# Mutational analysis of a nanobody directed at a HicA family toxin

The target is a HicA family toxin from a type II toxin-antitoxin system of Pseudomonadota. Its binding site combines a positively charged helical face with neighbouring strands and loops.

Target sequence: MNGREFVRRARGYAKRTSQAFSFDARRGKGSHGVLYLGDRRTVVQHGELKPGTLRNMLRQLEIPKEDF

Starting nanobody sequence: QVQLVESGGGLVQAGGSLRLSCTASGRTFGIDQVAWFRQAPGKEREFLATVDLDDNKKYYMDSVKGRFTISRDKGKNTVYLQMDSLKPEDTAVYYCTAQHEEDDWEPYWGQGTQVTVSS

Backbone model:
Amino acid sequence: MNGREFVRRARGYAKRTSQAFSFDARRGKGSHGVLYLGDRRTVVQHGELKPGTLRNMLRQLEIPKEDF
Amino acid sequence: QVQLVESGGGLVQAGGSLRLSCTASGRTFGIDQVAWFRQAPGKEREFLATVDLDDNKKYYMDSVKGRFTISRDKGKNTVYLQMDSLKPEDTAVYYCTAQHEEDDWEPYWGQGTQVTVSS
């Protein structure tokens, strides 16, 4: 799963759960952005997400893996 | 292509109010979310509030909840940010963003409007 796909799924999760969503794409070294879900946030790299990184991102956003 | 233009910024005394506007033009079909951010000098960009254009549900960060209100005029492709009980720490450049349903990574950004709150 890459960063773009992660953002798409998180946006869908936010809609299903009626939570605030926003994404702030950042310029600079390496392509990344800050994803906001409710009062939580995570950094999203544009490229492929390692399994451990993905797991930590879902934990930071409090998204159950089974709902993602 | 979508252009966003913020307006309504200016100088106001603490305790005062301002209403910002975010007007979209161009290919606005498919925009399903508008958000407000601000950036004070020397600080990182701060997410403030958002509205889902499909169900009109609105969300506010704690820093502005109860003081800032989003409203919409569908006929004018315009989203407003009513800012009440303004404080000097609200001084910043305010930006609106618009998310297209088919482009998750790169929202559209306006050029920003300056809000200055004097004590």

All structures and binding outcomes described here are computed, not measured. Residues are numbered sequentially along each chain, not by an antibody scheme. Each variant is built on and compared with the baseline, the best design so far.

## A35S, K57R and D104G

Nanobody Ala35 grazes target Ser22, Lys57 rests on target Ser18, and Asp104 in CDR3 meets target Val7 and Arg8 while pairing with Arg11. Predicted binding is about the same after mutation, so the baseline stays. Ser35 gains a hydrogen bond to target Ser22, which may offset the salt bridge that Gly104 cannot make.

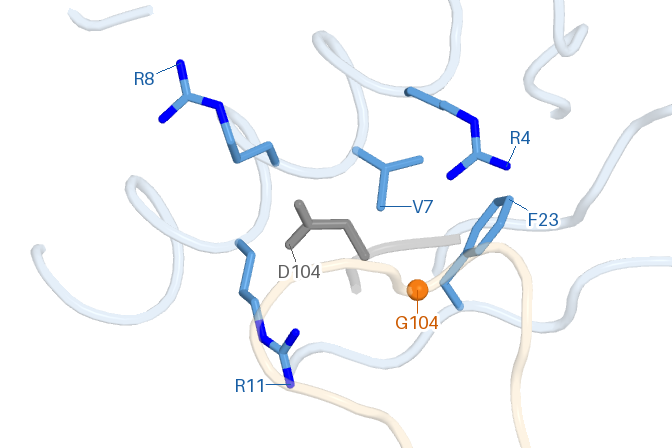
D104G beside target Val7, Arg8 and Arg11, with the old side chain gray, the new one orange and target residues blue. Each close-up shows one of several predicted models, with close polar atoms joined by dashes; the text counts only contacts that most of the models share.

## D32A, T50L and W105F

Nanobody Asp32 forms salt bridges with target Arg11 and Lys15, Thr50 touches target Ala20, and Trp105 covers a target patch including Val7, Phe23 and Val44. The variant is a poorer predicted binder. No reliable pose emerges, so lost charge pairing and a smaller ring are only possible causes.

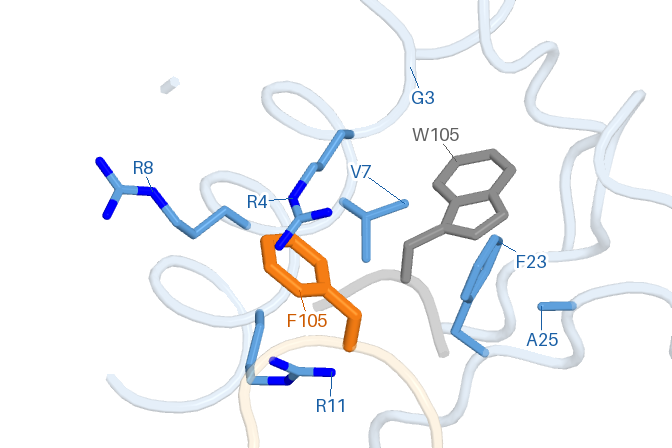
W105F with target Arg4, Val7 and Phe23.

## D32S, T50L and D104S

Serines replace nanobody Asp32 and Asp104, both partners of target Arg11, while leucine replaces Thr50 beside target Ala20. The result is a poorer predicted binder. Its placement is uncertain, but removing acids plausibly weakens attraction to the basic helix.

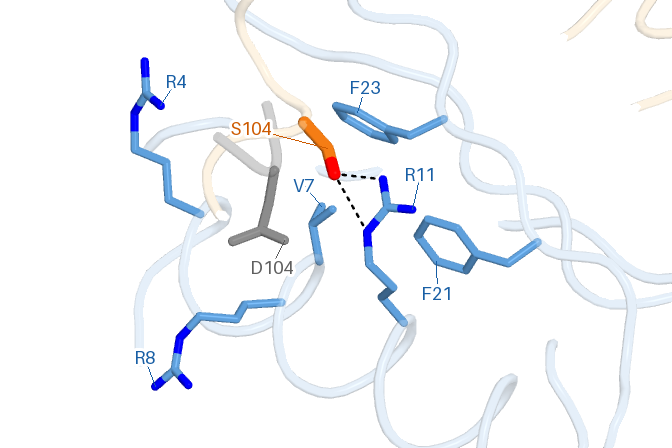
D104S with target Val7, Arg8 and Arg11.

## F29S, D52E and P107T

Nanobody Phe29 has no stable contact, Asp52 pairs with target Lys15, and Pro107 brushes target Phe23. These mutations give a better predicted binder, which becomes the baseline. The longer Glu52 pairs with target Arg11, and Thr107 hydrogen-bonds to the backbone of target Phe23 and Ala25. Threonine offers hydrogen-bond donors that proline lacks, a likely benefit, although no mutation is tested alone.

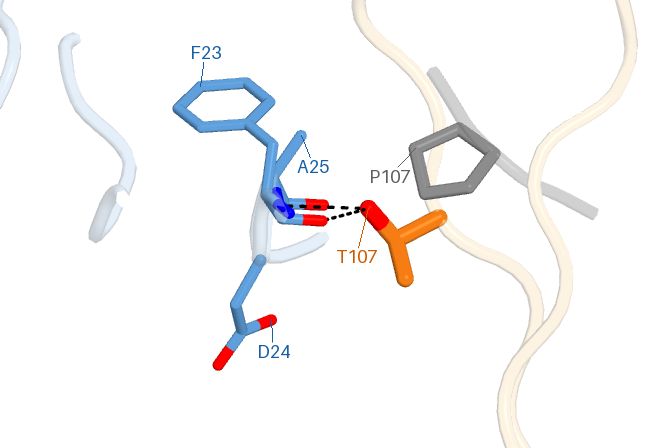
P107T with target Phe23, Asp24 and Ala25.

## K58A, D104L and E106G

Nanobody Asp104 now pairs with target Arg4 and Arg8, Glu106 skims target Ala25, and Lys58 has no regular partner. Mutating them yields a poorer predicted binder. Leu104 lies against target Val7, and Thr107 loses its bond to target Ala25. Glycine may loosen CDR3, though its effect cannot be separated from the removal of charges.

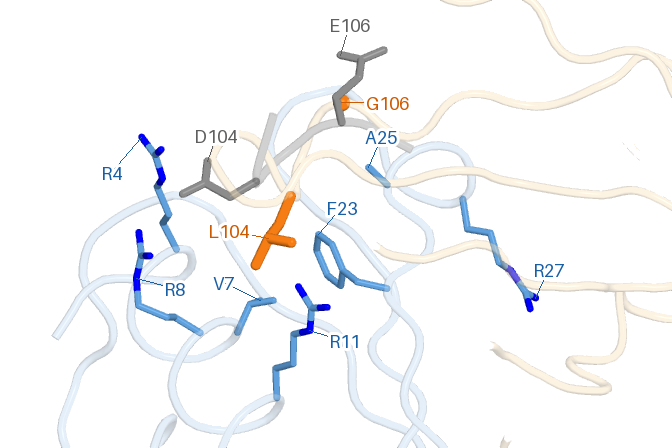
D104L and E106G with target Arg4, Val7, Arg8 and Ala25.

## D104N, W105L and E106L

This variant neutralizes the same CDR3 acids and replaces Trp105, whose target contacts span helix and strands. It is a poorer predicted binder. Asn104 hydrogen-bonds to the backbone of target Arg4, but Leu105 no longer reaches target Gly3, His32, Val44 or Gln45. Leucine is probably too small to stand in for the indole ring.

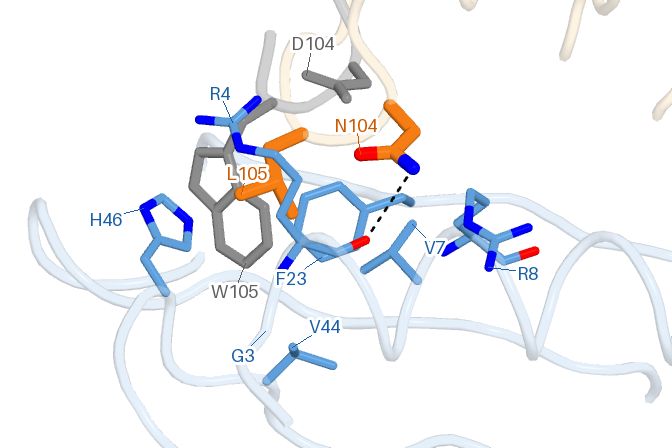
W105L and D104N with target Arg4, Val7, Phe23 and Val44.

## T50S and W105Y

Nanobody Thr50 sits against target Ala20, and Trp105 occupies its broad patch. With both replaced, the design is a poorer predicted binder. Ser50 hardly reaches target Ala20, and Tyr105 retains only target Arg4, Val7 and Phe23, suggesting that aromatic character alone is insufficient.

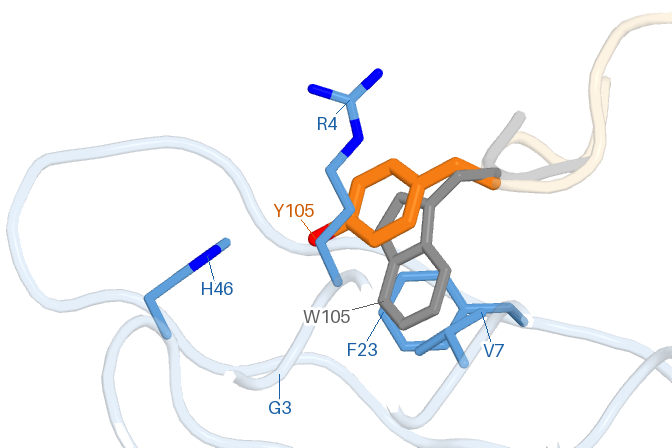
W105Y with target Arg4, Val7 and Phe23, the old binder superimposed on the new pose.

## D32E, A35E and D104L

Nanobody Asp32 pairs with target Arg11, Ala35 lies near target Ser22, and Asp104 engages target Arg4 and Arg8. A far poorer predicted binder results. The complex cannot be modelled with confidence, though glutamate may be hard to accommodate in the space left by alanine.

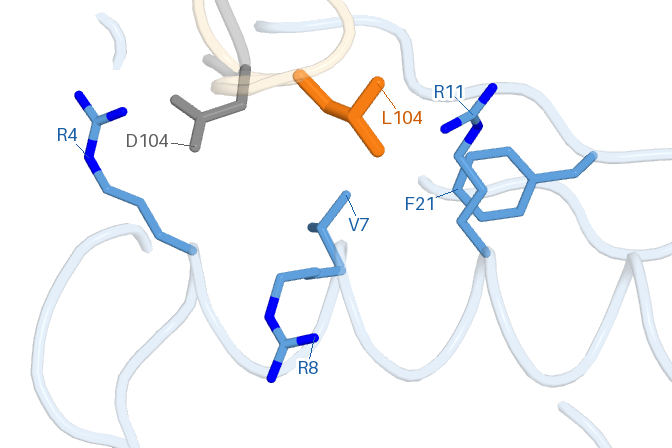
D104L with target Arg4, Arg8 and Arg11.

## H100L and D104L

Leucines replace nanobody His100, which has no persistent contact, and Asp104, the partner of target Arg4 and Arg8. This variant is a far better predicted binder, and both mutations are kept. Leu104 packs against target Val7 and Arg11, while nanobody Asp103 takes over target Arg4, and nanobody Glu52 and Asp55 gain salt bridges to target Lys15. Since D104L also appears in poorer variants, its companions evidently matter; Leu100 may help indirectly by shaping the loop.

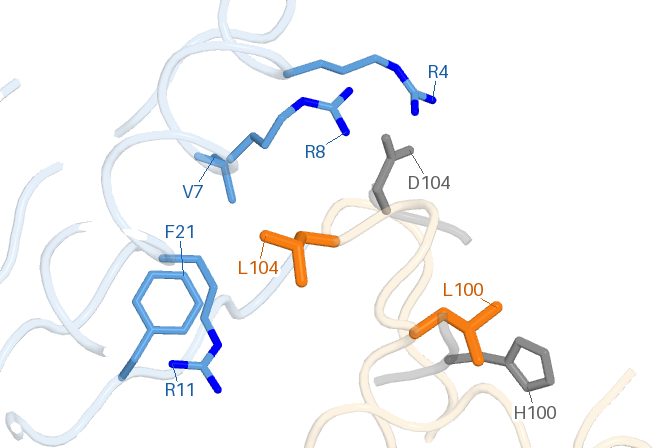
D104L and H100L with target Arg4, Val7 and Arg11.

## A35T, D54T and L104F

Nanobody Ala35 borders target Ser22, Asp54 pairs with target Lys15, and Leu104 meets target Val7 and Arg11. Their replacement makes a far poorer predicted binder. Phe104 contacts target Arg11, Phe21 and Phe23, while nanobody positions 54 and 55 both lose their salt bridges to target Lys15. Disruption of this acidic cluster probably contributes.

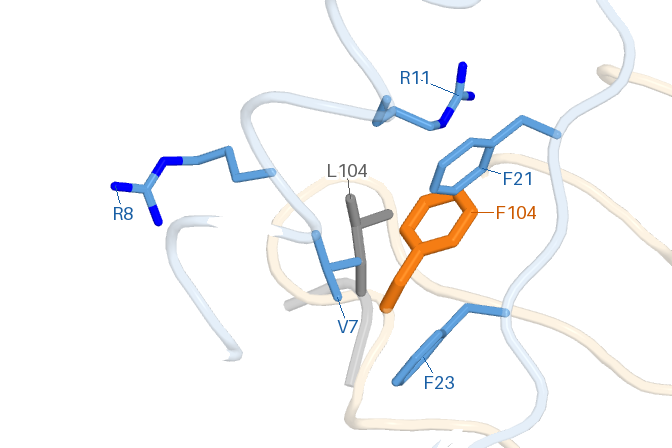
L104F with target Arg11, Phe21 and Phe23.

## Q33T, K58A and E106I

Nanobody Gln33 hydrogen-bonds to the backbone of target Phe21, Glu106 now pairs with target Arg27, and Lys58 remains unengaged. The variant is a better predicted binder and becomes the baseline. Thr33 and Ile106 make little or no contact, but Thr50 and Thr107 gain hydrogen bonds to the backbone of target Phe21 and Ala25, respectively. A closer fit along this strand may outweigh the losses.

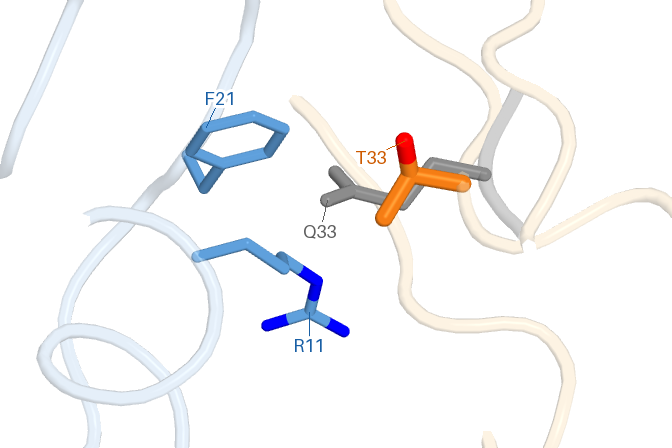
Q33T with target Arg11 and Phe21.

## Y59W, I106P and Y108N

Nanobody Tyr59 lies across target Ser18, Gln19 and Ala20, whereas Ile106 and Tyr108 lack steady partners. The mutated design is a far poorer predicted binder. Trp59 keeps the same neighbours, so contacts explain little; proline may distort the loop beside nanobody Trp105.

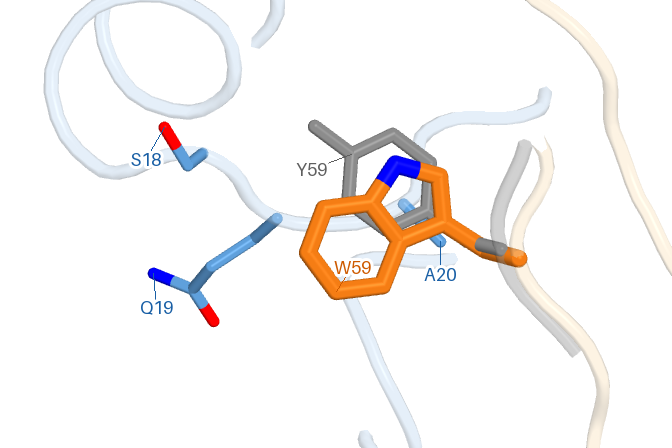
Y59W with target Ser18, Gln19 and Ala20.

## T33K and L104G

Nanobody Thr33 lightly touches target Arg11 and Phe21, and Leu104 leans on that arginine. Changing both produces a far poorer predicted binder. Lys33 bonds to the backbone of target Phe21, but nanobody Thr50 and Thr107 lose their bonds to the target backbone. Positive charge near the basic helix, together with lost leucine packing, may unseat the nanobody.

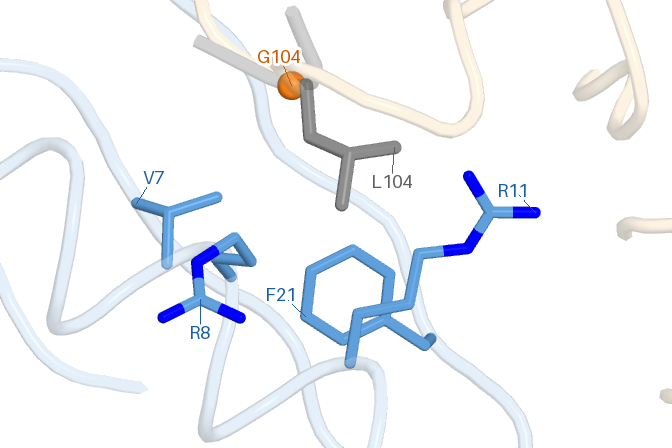
L104G with target Val7, Arg8 and Arg11.

## A35P and E52L

Nanobody Ala35 just reaches target Ser22, and Glu52 pairs with target Arg11 and Lys15. Here the outcome is a far poorer predicted binder. Leu52 touches both basic residues without complementing their charge, and Pro35, though packed against target Ser22, may strain the nanobody's backbone.

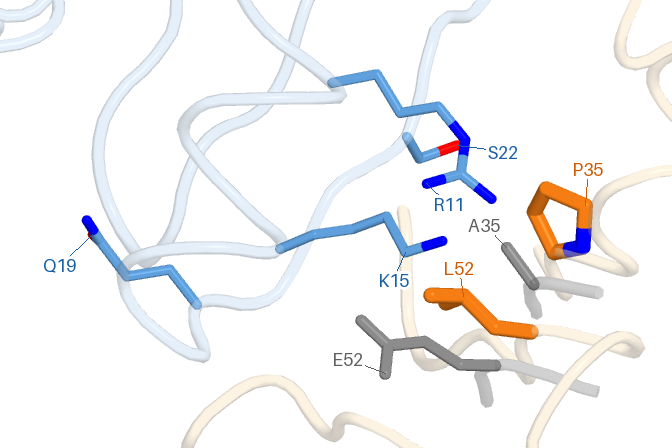
E52L and A35P with target Arg11, Lys15 and Ser22.

## Y59V, T97Y and Y108H

Nanobody Tyr59 covers target Ser18 through Ala20, Thr97 grazes target Ser22, and Tyr108 has no lasting contact. This combination is a far poorer predicted binder. Val59 loses target Ser18, and Tyr97 bonds to the backbone of target Phe23 in place of nanobody Thr107. Nanobody Thr50 also disengages, suggesting that the bulky tyrosine disturbs the fit along the strand.

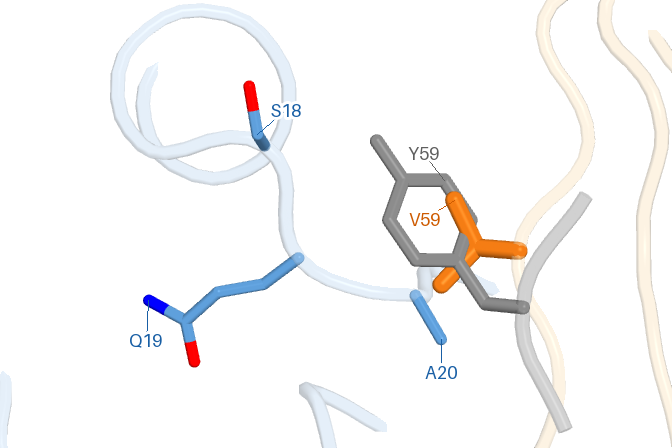
Y59V with target Ser18, Gln19 and Ala20.

## E52I, D54L and W105M

Nanobody Glu52 and Asp54 share target Lys15, Glu52 also engages target Arg11, and Trp105 fills its patch. Replacing them gives a far poorer predicted binder. Met105 preserves much of the packing but misses target His32 and Gln45. The salt bridges from positions 52 and 54 vanish, probably a substantial cost.

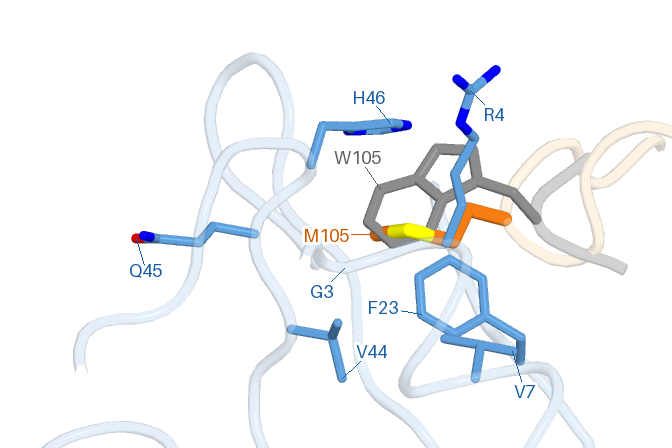
W105M with target Val7, Phe23, Val44 and Gln45.

## What the predictions favor

The best design carries F29S, Q33T, D52E, K58A, H100L, D104L, E106I and P107T. It is a far better predicted binder than the starting nanobody, with a confidently modelled interface.

Final sequence: QVQLVESGGGLVQAGGSLRLSCTASGRTSGIDTVAWFRQAPGKEREFLATVELDDNKAYYMDSVKGRFTISRDKGKNTVYLQMDSLKPEDTAVYYCTAQLEEDLWITYWGQGTQVTVSS

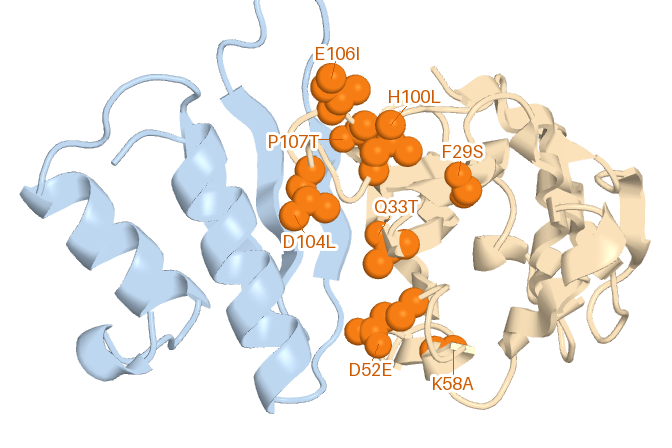
The final complex, with the target pale blue, the binder pale orange and the side chains that differ from the start as orange spheres.

The predictions favor acids facing the target's basic helix: nanobody Asp32 and Glu52 at target Arg11, nanobody Glu52, Asp54 and Asp55 at target Lys15, and nanobody Asp103 at target Arg4. In CDR3 they favor a broad tryptophan at 105 and leucine at 104 when accompanied by Leu100.

Along the target strand, nanobody Thr50 and Thr107 supply small polar residues that bond to the backbone, while nanobody Phe37, Phe47, Tyr59 and Trp109 provide aromatic packing. Framework Glu44 and Arg45 pair with target Arg41 and Asp24, respectively.

Changes to avoid include shrinking Trp105, neutralizing the CDR2 acids, placing lysine at 33, adding bulk at 35 or 97, and introducing proline at 35 or 106. Replacing Tyr59 and Tyr108 together is also disfavored. Because every variant combines mutations, each of these preferences remains an inference.